# Nanobody variants against an acidic edge of arsenate reductase

This site on bacterial arsenate reductase (glutaredoxin) mixes acidic side chains with hydrophobic ones where a helix, a loop and a strand meet. A binder has to cover the nonpolar surface while compensating the carboxylates and backbone groups that it takes out of water.

Target sequence: MSKVTIYHKPTCTTSKKALKKLEEMGIDFDVVKYYETPFTKNKLKGLLKKAGLKPADILRKRAKEYKELDFKNKNYTQDEILSFLVDNPDLIERPIIEKGDKAILARPVEKIDEFLK

Starting nanobody (VHH): QVQLQESGGGLVQAGGSLRLSCTTSGFTFSDKSVSWFRQAPGEEREFVGAILWFVDLIAYADSVEGRFTISRDNAKNTFYLQMNSLKTEDTAVYYCARPSRPNRMSRNPRGYYVWGQGTQVTVSS

Structure prediction before any mutation:
Amino acid sequence: MSKVTIYHKPTCTTSKKALKKLEEMGIDFDVVKYYETPFTKNKLKGLLKKAGLKPADILRKRAKEYKELDFKNKNYTQDEILSFLVDNPDLIERPIIEKGDKAILARPVEKIDEFLK
Amino acid sequence: QVQLQESGGGLVQAGGSLRLSCTTSGFTFSDKSVSWFRQAPGEEREFVGAILWFVDLIAYADSVEGRFTISRDNAKNTFYLQMNSLKTEDTAVYYCARPSRPNRMSRNPRGYYVWGQGTQVTVSS
């Protein structure tokens, strides 16, 4: 049975909505607070591969580090971006939902319906 | 060794209320989910409700939502199931259970490995 995991930020409205949606669907899932249990580089790389996403696709533009690292004007490699995401959890857009060998960035939350169908 | 013990069961008339308690020993509850299940004669164990409180998530089965409330008293290491507006269909042995992983949310009895002995609730018409 493929396990469902939500990578969750408790203070994020979208992440809270996703958590509630999983609960309402009645499925089994685990909750990981990724600020408290940080990603390793290999783990995040694997999760992005499952989602079919590049590191740049999950940059959170509202994060302080997004401005400080000047992503608007800099041409970082995907590997460099991955390292920044690992080192700065606030840069990671959330929530991410993983099931087996697949994952999604559940933004908007309605993506969960098709993903867990 | 972890042990769970339910209490507070009994006979009550339909429409009445009853409060069950689940006490535990051998671990702290601060990061654990706890679930309530019930089993009527000849039936499989059925999910009643759960609390996963490090993220403030409380879930209920549709059949009891709005009538049952889960709560905790940290000072007493005790979880409660407040059952209001009881129906004859609520007649069952009620169990509290601990999931195999502290961050797990599951409605499936097979996701749980520590169970209490159960307390009988009988709702008469």
């Amino acid at each position: 049975m493929s396990k469902v995991t939500i990578y969750h930020k408790p203070t994020c409205t979208t992440s809270k909505k996703a958590l509630k949606k999983l609960e309402e669907m009645g499925i089994d899932f685990d909750v990981v607070k990724y600020y408290e249990t940080p990603f390793t580089k290999n783990k995040l790389k694997g999760l992005l591969k499952k989602a079919g996403l590049k590191p740049a696709d999950i940059l959170r533009k509202r994060a302080k580090e997004y401005k400080e690292l000047d992503f608007k004007n800099k041409n970082y490699t995907q590997d460099e971006i991955l390292s920044f995401l690992v080192d700065n959890p606030d840069l990671i857009e959330r929530p991410i939902i993983e099931k087996g060998d697949k994952a999604i960035l559940a933004r908007p939350v309605e993506k969960i319906d098709e993903f867990l169908k | 060794q972890v042990q769970l013990q339910e209490s507070g069961g009994g006979l009550v008339q339909a429409g009445g209320s009853l409060r069950l308690s689940c006490t535990t020993s051998g671990f702290t509850f601060s990061d654990k989910s706890v679930s309530w299940f019930r089993q009527a004669p000849g039936e499989e164990r059925e999910f009643v409700g759960a609390i996963l409180w490090f993220v403030d998530l409380i879930a209920y089965a549709d059949s009891v939502e709005g009538r049952f409330t889960i709560s905790r008293d940290n000072a007493k290491n005790t979880f409660y199931l407040q059952m209001n507006s009881l129906k004859t269909e609520d007649t069952a042995v009620y169990y509290c259970a601990r999931p195999s992983r502290p961050n797990r949310m599951s409605r499936n009895p097979r996701g749980y490995y520590v169970w209490g002995q159960g307390t009988q609730v009988t709702v008469s018409s």

All structures and outcomes here came from computational prediction, and none was measured in an experiment. Each trial was made from the incumbent, the best design up to that point. Numbering is sequential along each chain rather than by an antibody scheme, and residues belong to the binder unless marked as the target's.

## Trial 1: A59D and M105Y

With A59D and M105Y, the design scored below the start. In CDR2, A59 had rested against target E23, while M105 in CDR3 had lain on target F29 and shared a backbone hydrogen bond with it. The variant could not be placed reliably. An acid beside a glutamate and a bulky ring replacing methionine were both plausible liabilities.

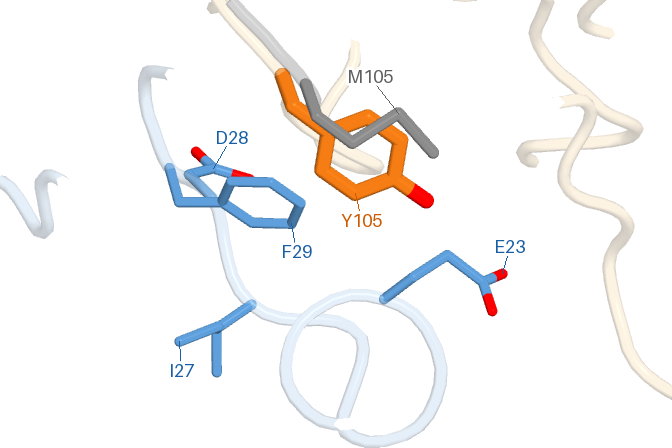
M105Y laid onto the earlier pose near target E23, I27, D28 and F29, with the old side chain gray, the new one orange and target residues blue. The close-ups each come from a single predicted structure, whose polar contacts are dashed; the discussion ignores those that don't recur across predictions.

## Trial 2: V55Y and R101H

The modelled interaction got much weaker with V55Y and R101H. V55 in CDR2 had touched target L19 and K33. R101 in CDR3 had formed a salt bridge with target D30, though it also lay near the positive target K3. No dependable pose emerged, and either crowding by tyrosine or loss of the charge could have been responsible.

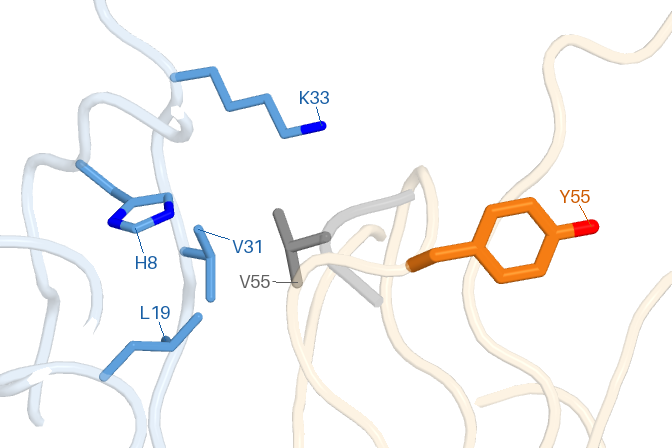
V55Y with target H8, L19, V31 and K33.

## Trial 3: A59L

A59L alone was predicted to destabilize the complex severely. Alanine's methyl group had fitted against E23 on the target helix, whereas the leucine variant had no well-defined placement. This suggested too little room there for a large, branched side chain.

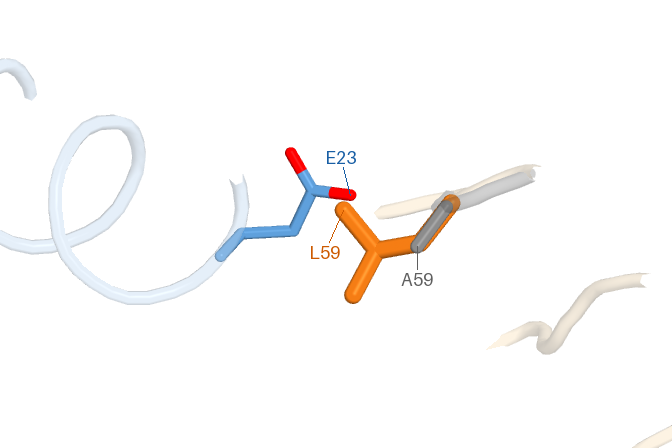
A59L laid onto the earlier pose beside target E23.

## Trial 4: S33A and Y113D

The modelled interface improved with S33A and Y113D, and this variant became the incumbent. Neither position 33 in CDR1 nor position 113 in CDR3 touched the target consistently, before or after. The contacts therefore did not explain the gain, and neither change could be credited separately.

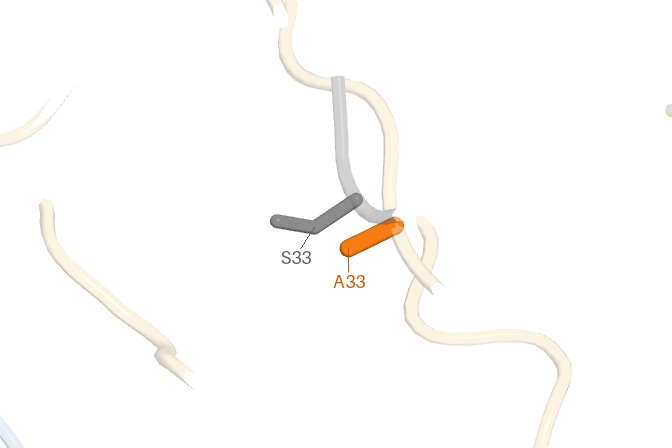
S33A, with no target residue close enough to draw.

## Trial 5: M105F

M105F scored below the incumbent. Phenylalanine kept methionine's packing and backbone hydrogen bond with target F29, and also reached target E23. The added contact brought no net benefit, perhaps because a rigid ring adapts to this space less well than a flexible thioether chain.

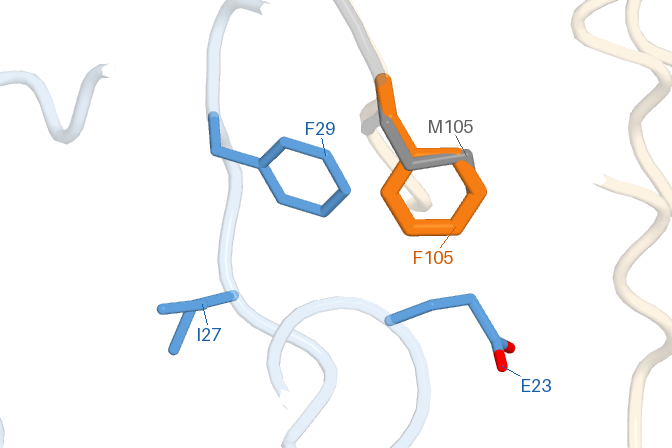
M105F with target E23, I27 and F29.

## Trial 6: F54L and N108Y

Together, F54L and N108Y were predicted to weaken binding greatly. F54 in CDR2 had covered target V31 and K33, with a backbone hydrogen bond to the latter, while N108 in CDR3 had only grazed target D28. The variant's pose was uncertain. The cost may have come from lost aromatic surface at 54, added bulk at 108, or both.

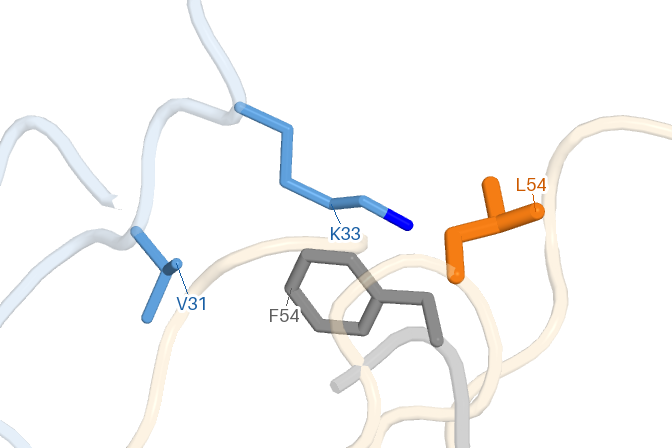
F54L with target V31 and K33.

## Trial 7: K32Y

K32Y made the modelled interaction much stronger and was carried forward. Neither lysine nor tyrosine at this CDR1 position held a lasting contact with the target. Elsewhere, R104 in CDR3 gained a salt bridge with target D28, while F54 and V55 stopped packing against target K33 and V55 lost contact with target H8. The effect appeared indirect, possibly a resettling of the loops toward the acidic residues.

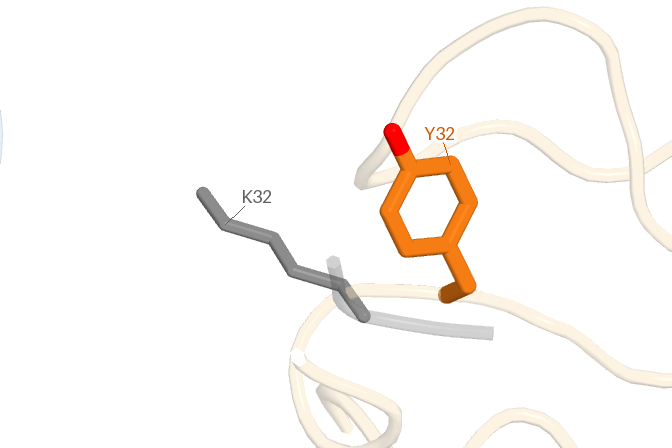
K32Y, with no target residue near enough to show.

## Trial 8: V55S

The modelled interface deteriorated sharply with V55S. Valine had made hydrophobic contact with target L19, but serine found no regular partner. Neighbouring F54 came to lean on target L19 and K33 and lost its backbone hydrogen bond to that lysine. A small polar side chain probably could not fill the nonpolar space, and the rearrangement did not compensate.

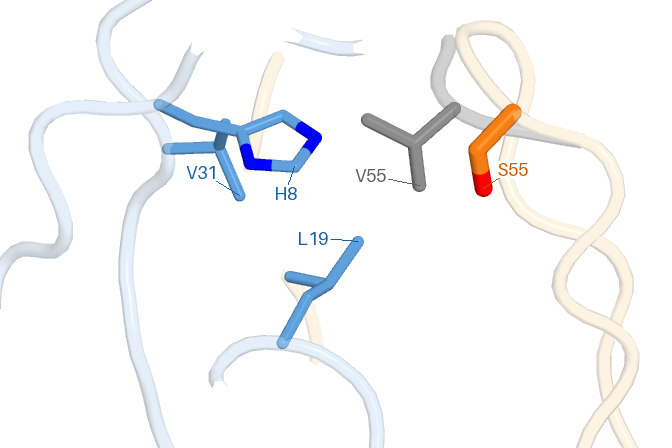
V55S with target H8, L19 and V31.

## Trial 9: R107E

R107E scored far below the incumbent. This CDR3 arginine had formed a salt bridge with target E23, so reversing its charge would have set acid against acid. The nanobody took a different pose, plausibly for that reason, yet E107 still ended up against a like charge, target E68.

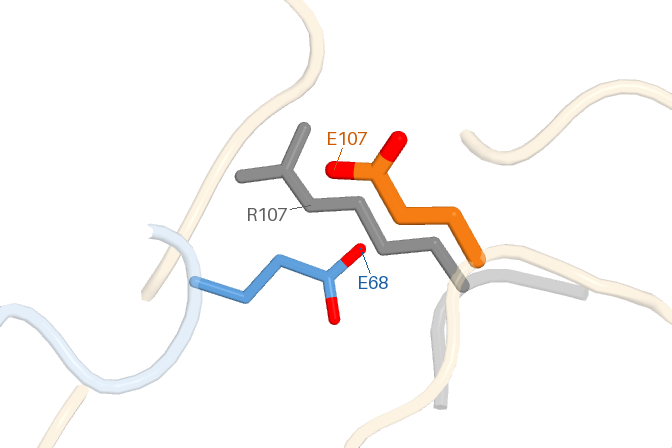
R107E near target E68, with the old binder laid onto the new pose.

## Trial 10: M105F and R107H

Combining M105F with R107H was predicted to destabilize the complex greatly. The incumbent had held target F29 through M105 and target E23 through R107, but the variant had no trustworthy pose. M105F alone had cost less on an earlier incumbent, which suggested an added penalty from histidine, a short and mostly neutral substitute for arginine.

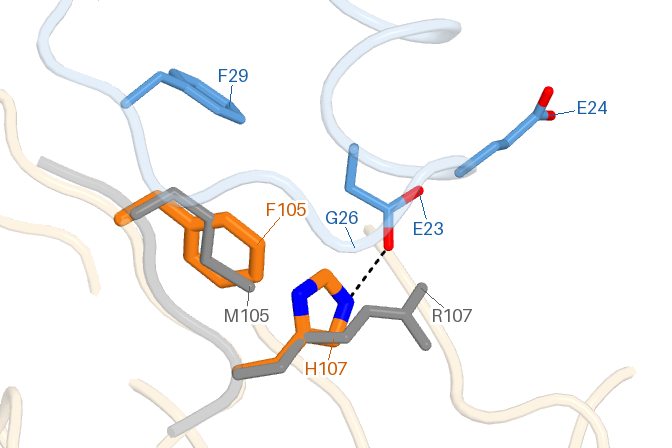
M105F and R107H with target E23, E24, G26 and F29.

## Trial 11: M105F and R107Y

M105F with R107Y left the modelled interaction far weaker. The placement was too uncertain to show what became of the contacts with target F29 and E23. Tyrosine can donate a hydrogen bond to a carboxylate but carries no positive charge, so loss of the salt bridge was again a likely contributor.

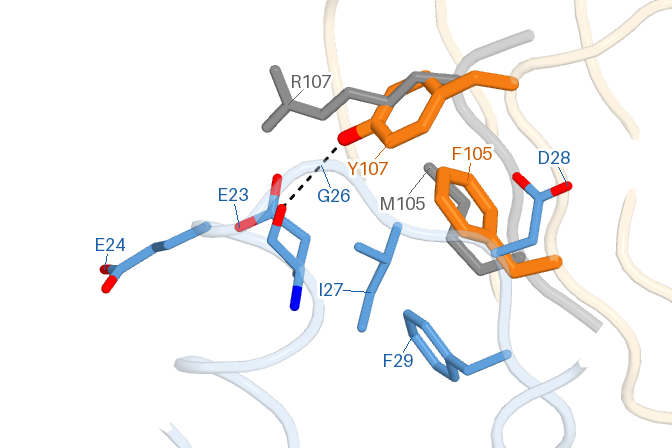
R107Y and M105F with target E23, E24 and G26 through F29.

## Trial 12: V34L and A59D

With V34L and A59D, the modelled interface deteriorated badly. Position 34 in CDR1 had no persistent target contact in either form. D59 still pressed against target E23, as alanine had, but now brought a negative charge beside it. Repulsion was the simplest reading, although an effect of V34L within the nanobody could not be excluded.

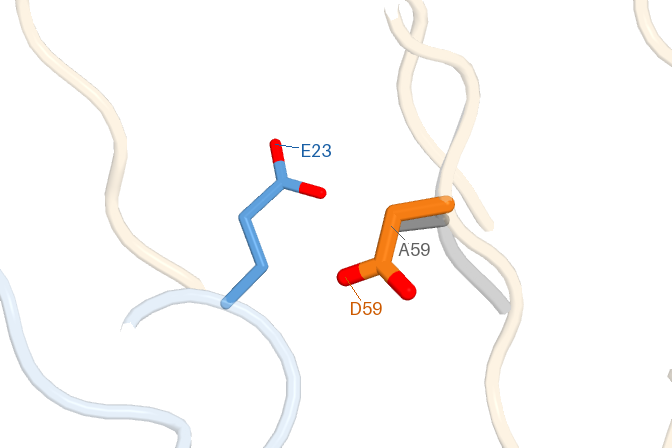
A59D beside target E23.

## Trial 13: W53L and P99L

W53L and P99L were predicted to strengthen binding, and both entered the incumbent. Neither position, in CDR2 and CDR3 respectively, engaged the target steadily before or after. New packing appeared elsewhere: V55 with target V31, R104 with target D30, and M105 with target E23. Replacing a bulky indole or a constraining proline may have let the loops sit closer, but the two changes were not separated.

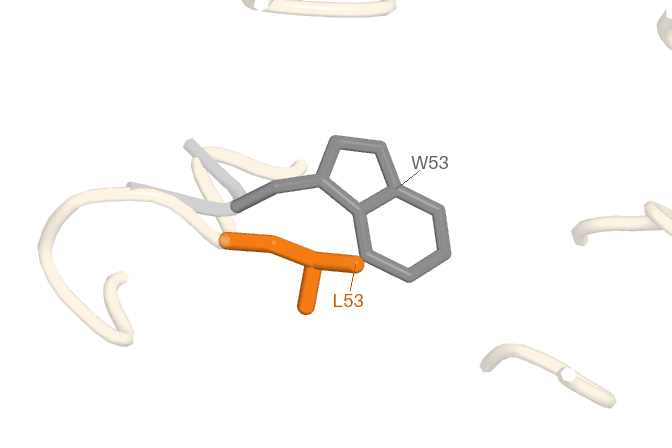
W53L, with no target residue within drawing range.

## Trial 14: A59M and R107K

The variant carrying A59M and R107K scored far below the incumbent. Both original residues had met target E23, and no reliable pose remained after their replacement. Methionine may have crowded position 59, as inferred for leucine. Lysine kept the charge at 107 but lacked arginine's reach and its paired hydrogen-bond geometry, which may also have mattered.

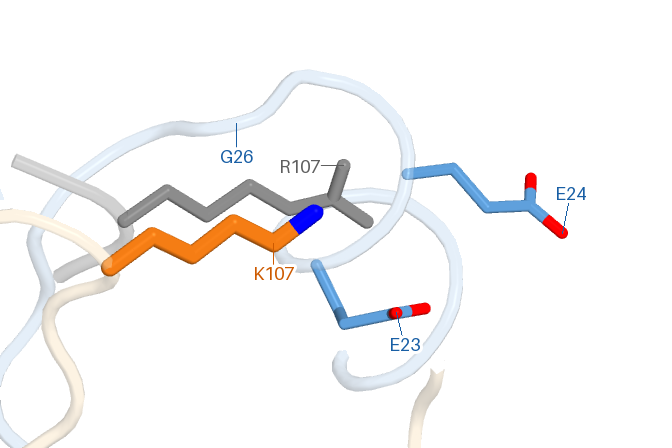
R107K with target E23, E24 and G26.

## Trial 15: A59H and R104I

A59H and R104I were predicted to weaken binding drastically. A59 had sat against target E23, and R104 had bridged target D28 and D30. The variant could not be positioned with confidence. Isoleucine cannot form those salt bridges and histidine adds bulk at 59, so either change could have contributed.

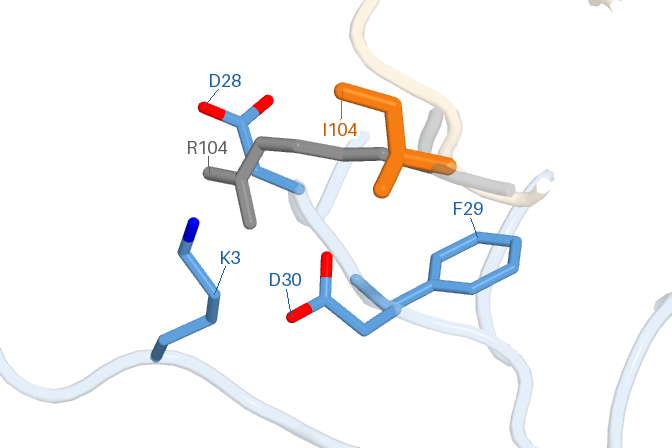
R104I with target K3, D28, F29 and D30.

## Trial 16: M105K and S106E

The modelled interaction became much weaker with M105K and S106E. K105 kept the packing and backbone bond with target F29 but no longer touched target E23. It added a hydrogen bond to the backbone of target I27 and a salt bridge with target D28. S106 had hydrogen-bonded to that same aspartate, whereas E106 pushed a like charge against it, and R104 lost its bridge to it. These losses apparently outweighed lysine's new bonds.

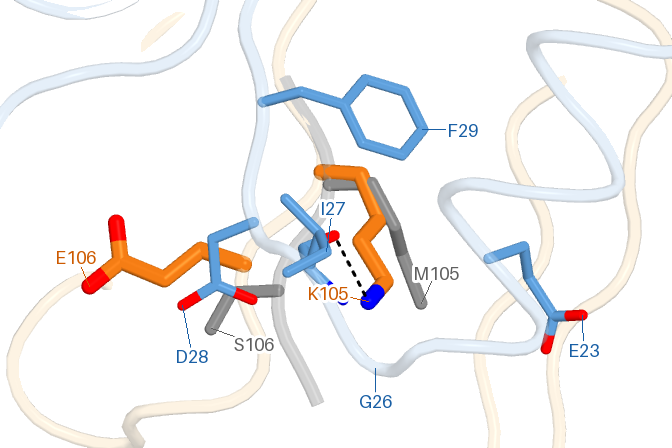
M105K and S106E with target E23 and G26 through F29.

## Trial 17: A59S

A59S scored about level with the incumbent, and alanine was retained. Serine preserved the contact with target E23 and added a hydrogen bond to it. Its tolerance fitted a preference for small residues here, with the new bond perhaps only repaying the cost of taking polar groups out of water.

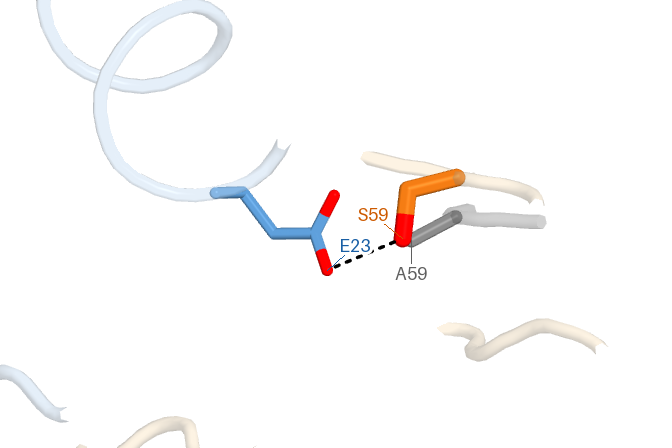
A59S beside target E23.

## Trial 18: V55N and R104S

V55N with R104S was predicted to destabilize the complex severely. V55 had covered target L19 and V31, and R104 had paired with target D28 and D30. The nanobody now lay elsewhere, with N55 hydrogen-bonded to target Y76. S104 touched target F84 and bonded to target D87 and the backbone of target S83. Removing a hydrophobic contact and a charged one together probably left too little to favor the original site.

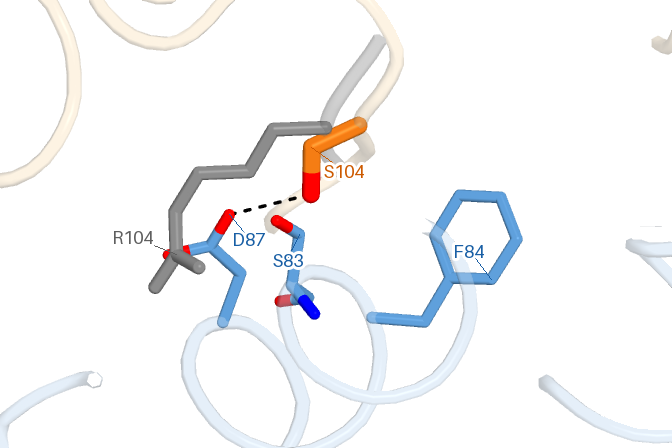
R104S near target S83, F84 and D87, with the old binder laid onto the new pose.

## The best design and what this target wants

The best design was that of trial 13, carrying K32Y, S33A, W53L, P99L and Y113D. It scored far above the start, and its interface was predicted with confidence.

Final sequence: QVQLQESGGGLVQAGGSLRLSCTTSGFTFSDYAVSWFRQAPGEEREFVGAILLFVDLIAYADSVEGRFTISRDNAKNTFYLQMNSLKTEDTAVYYCARLSRPNRMSRNPRGYDVWGQGTQVTVSS

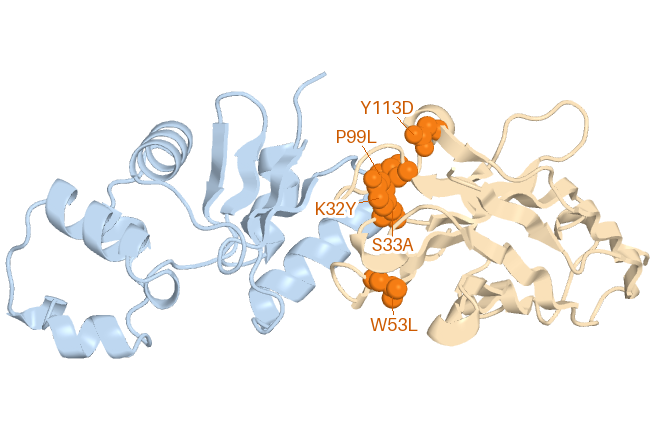
The whole final complex, with the target pale blue, the binder pale orange and side chains that differ from the start as orange spheres.

The predictions favored a CDR3 that answers the target's acids with positive charge and hydrogen-bond donors: R107 at target E23, R104 across target D28 and D30, and S106 at target D28. N103 and M105 paired backbone to backbone with target V31 and F29 respectively, and flexible methionine was preferred to phenylalanine at 105.

In CDR2, they favored nonpolar side chains of fitting size: F54 on target V31, V55 on target L19 and V31, and L57 against target E23, with a small alanine or serine at 59. Single changes supported the preferences at 55, 59, 105 and 107, while the others rested on paired changes or contacts alone.

The predictions argued against acids facing target E23 or D28, bulk at 59, polar residues at 55, and replacement of R104 or R107. Every improvement came from positions without steady target contact, which suggests keeping the contacting side chains and varying the loop residues that support them.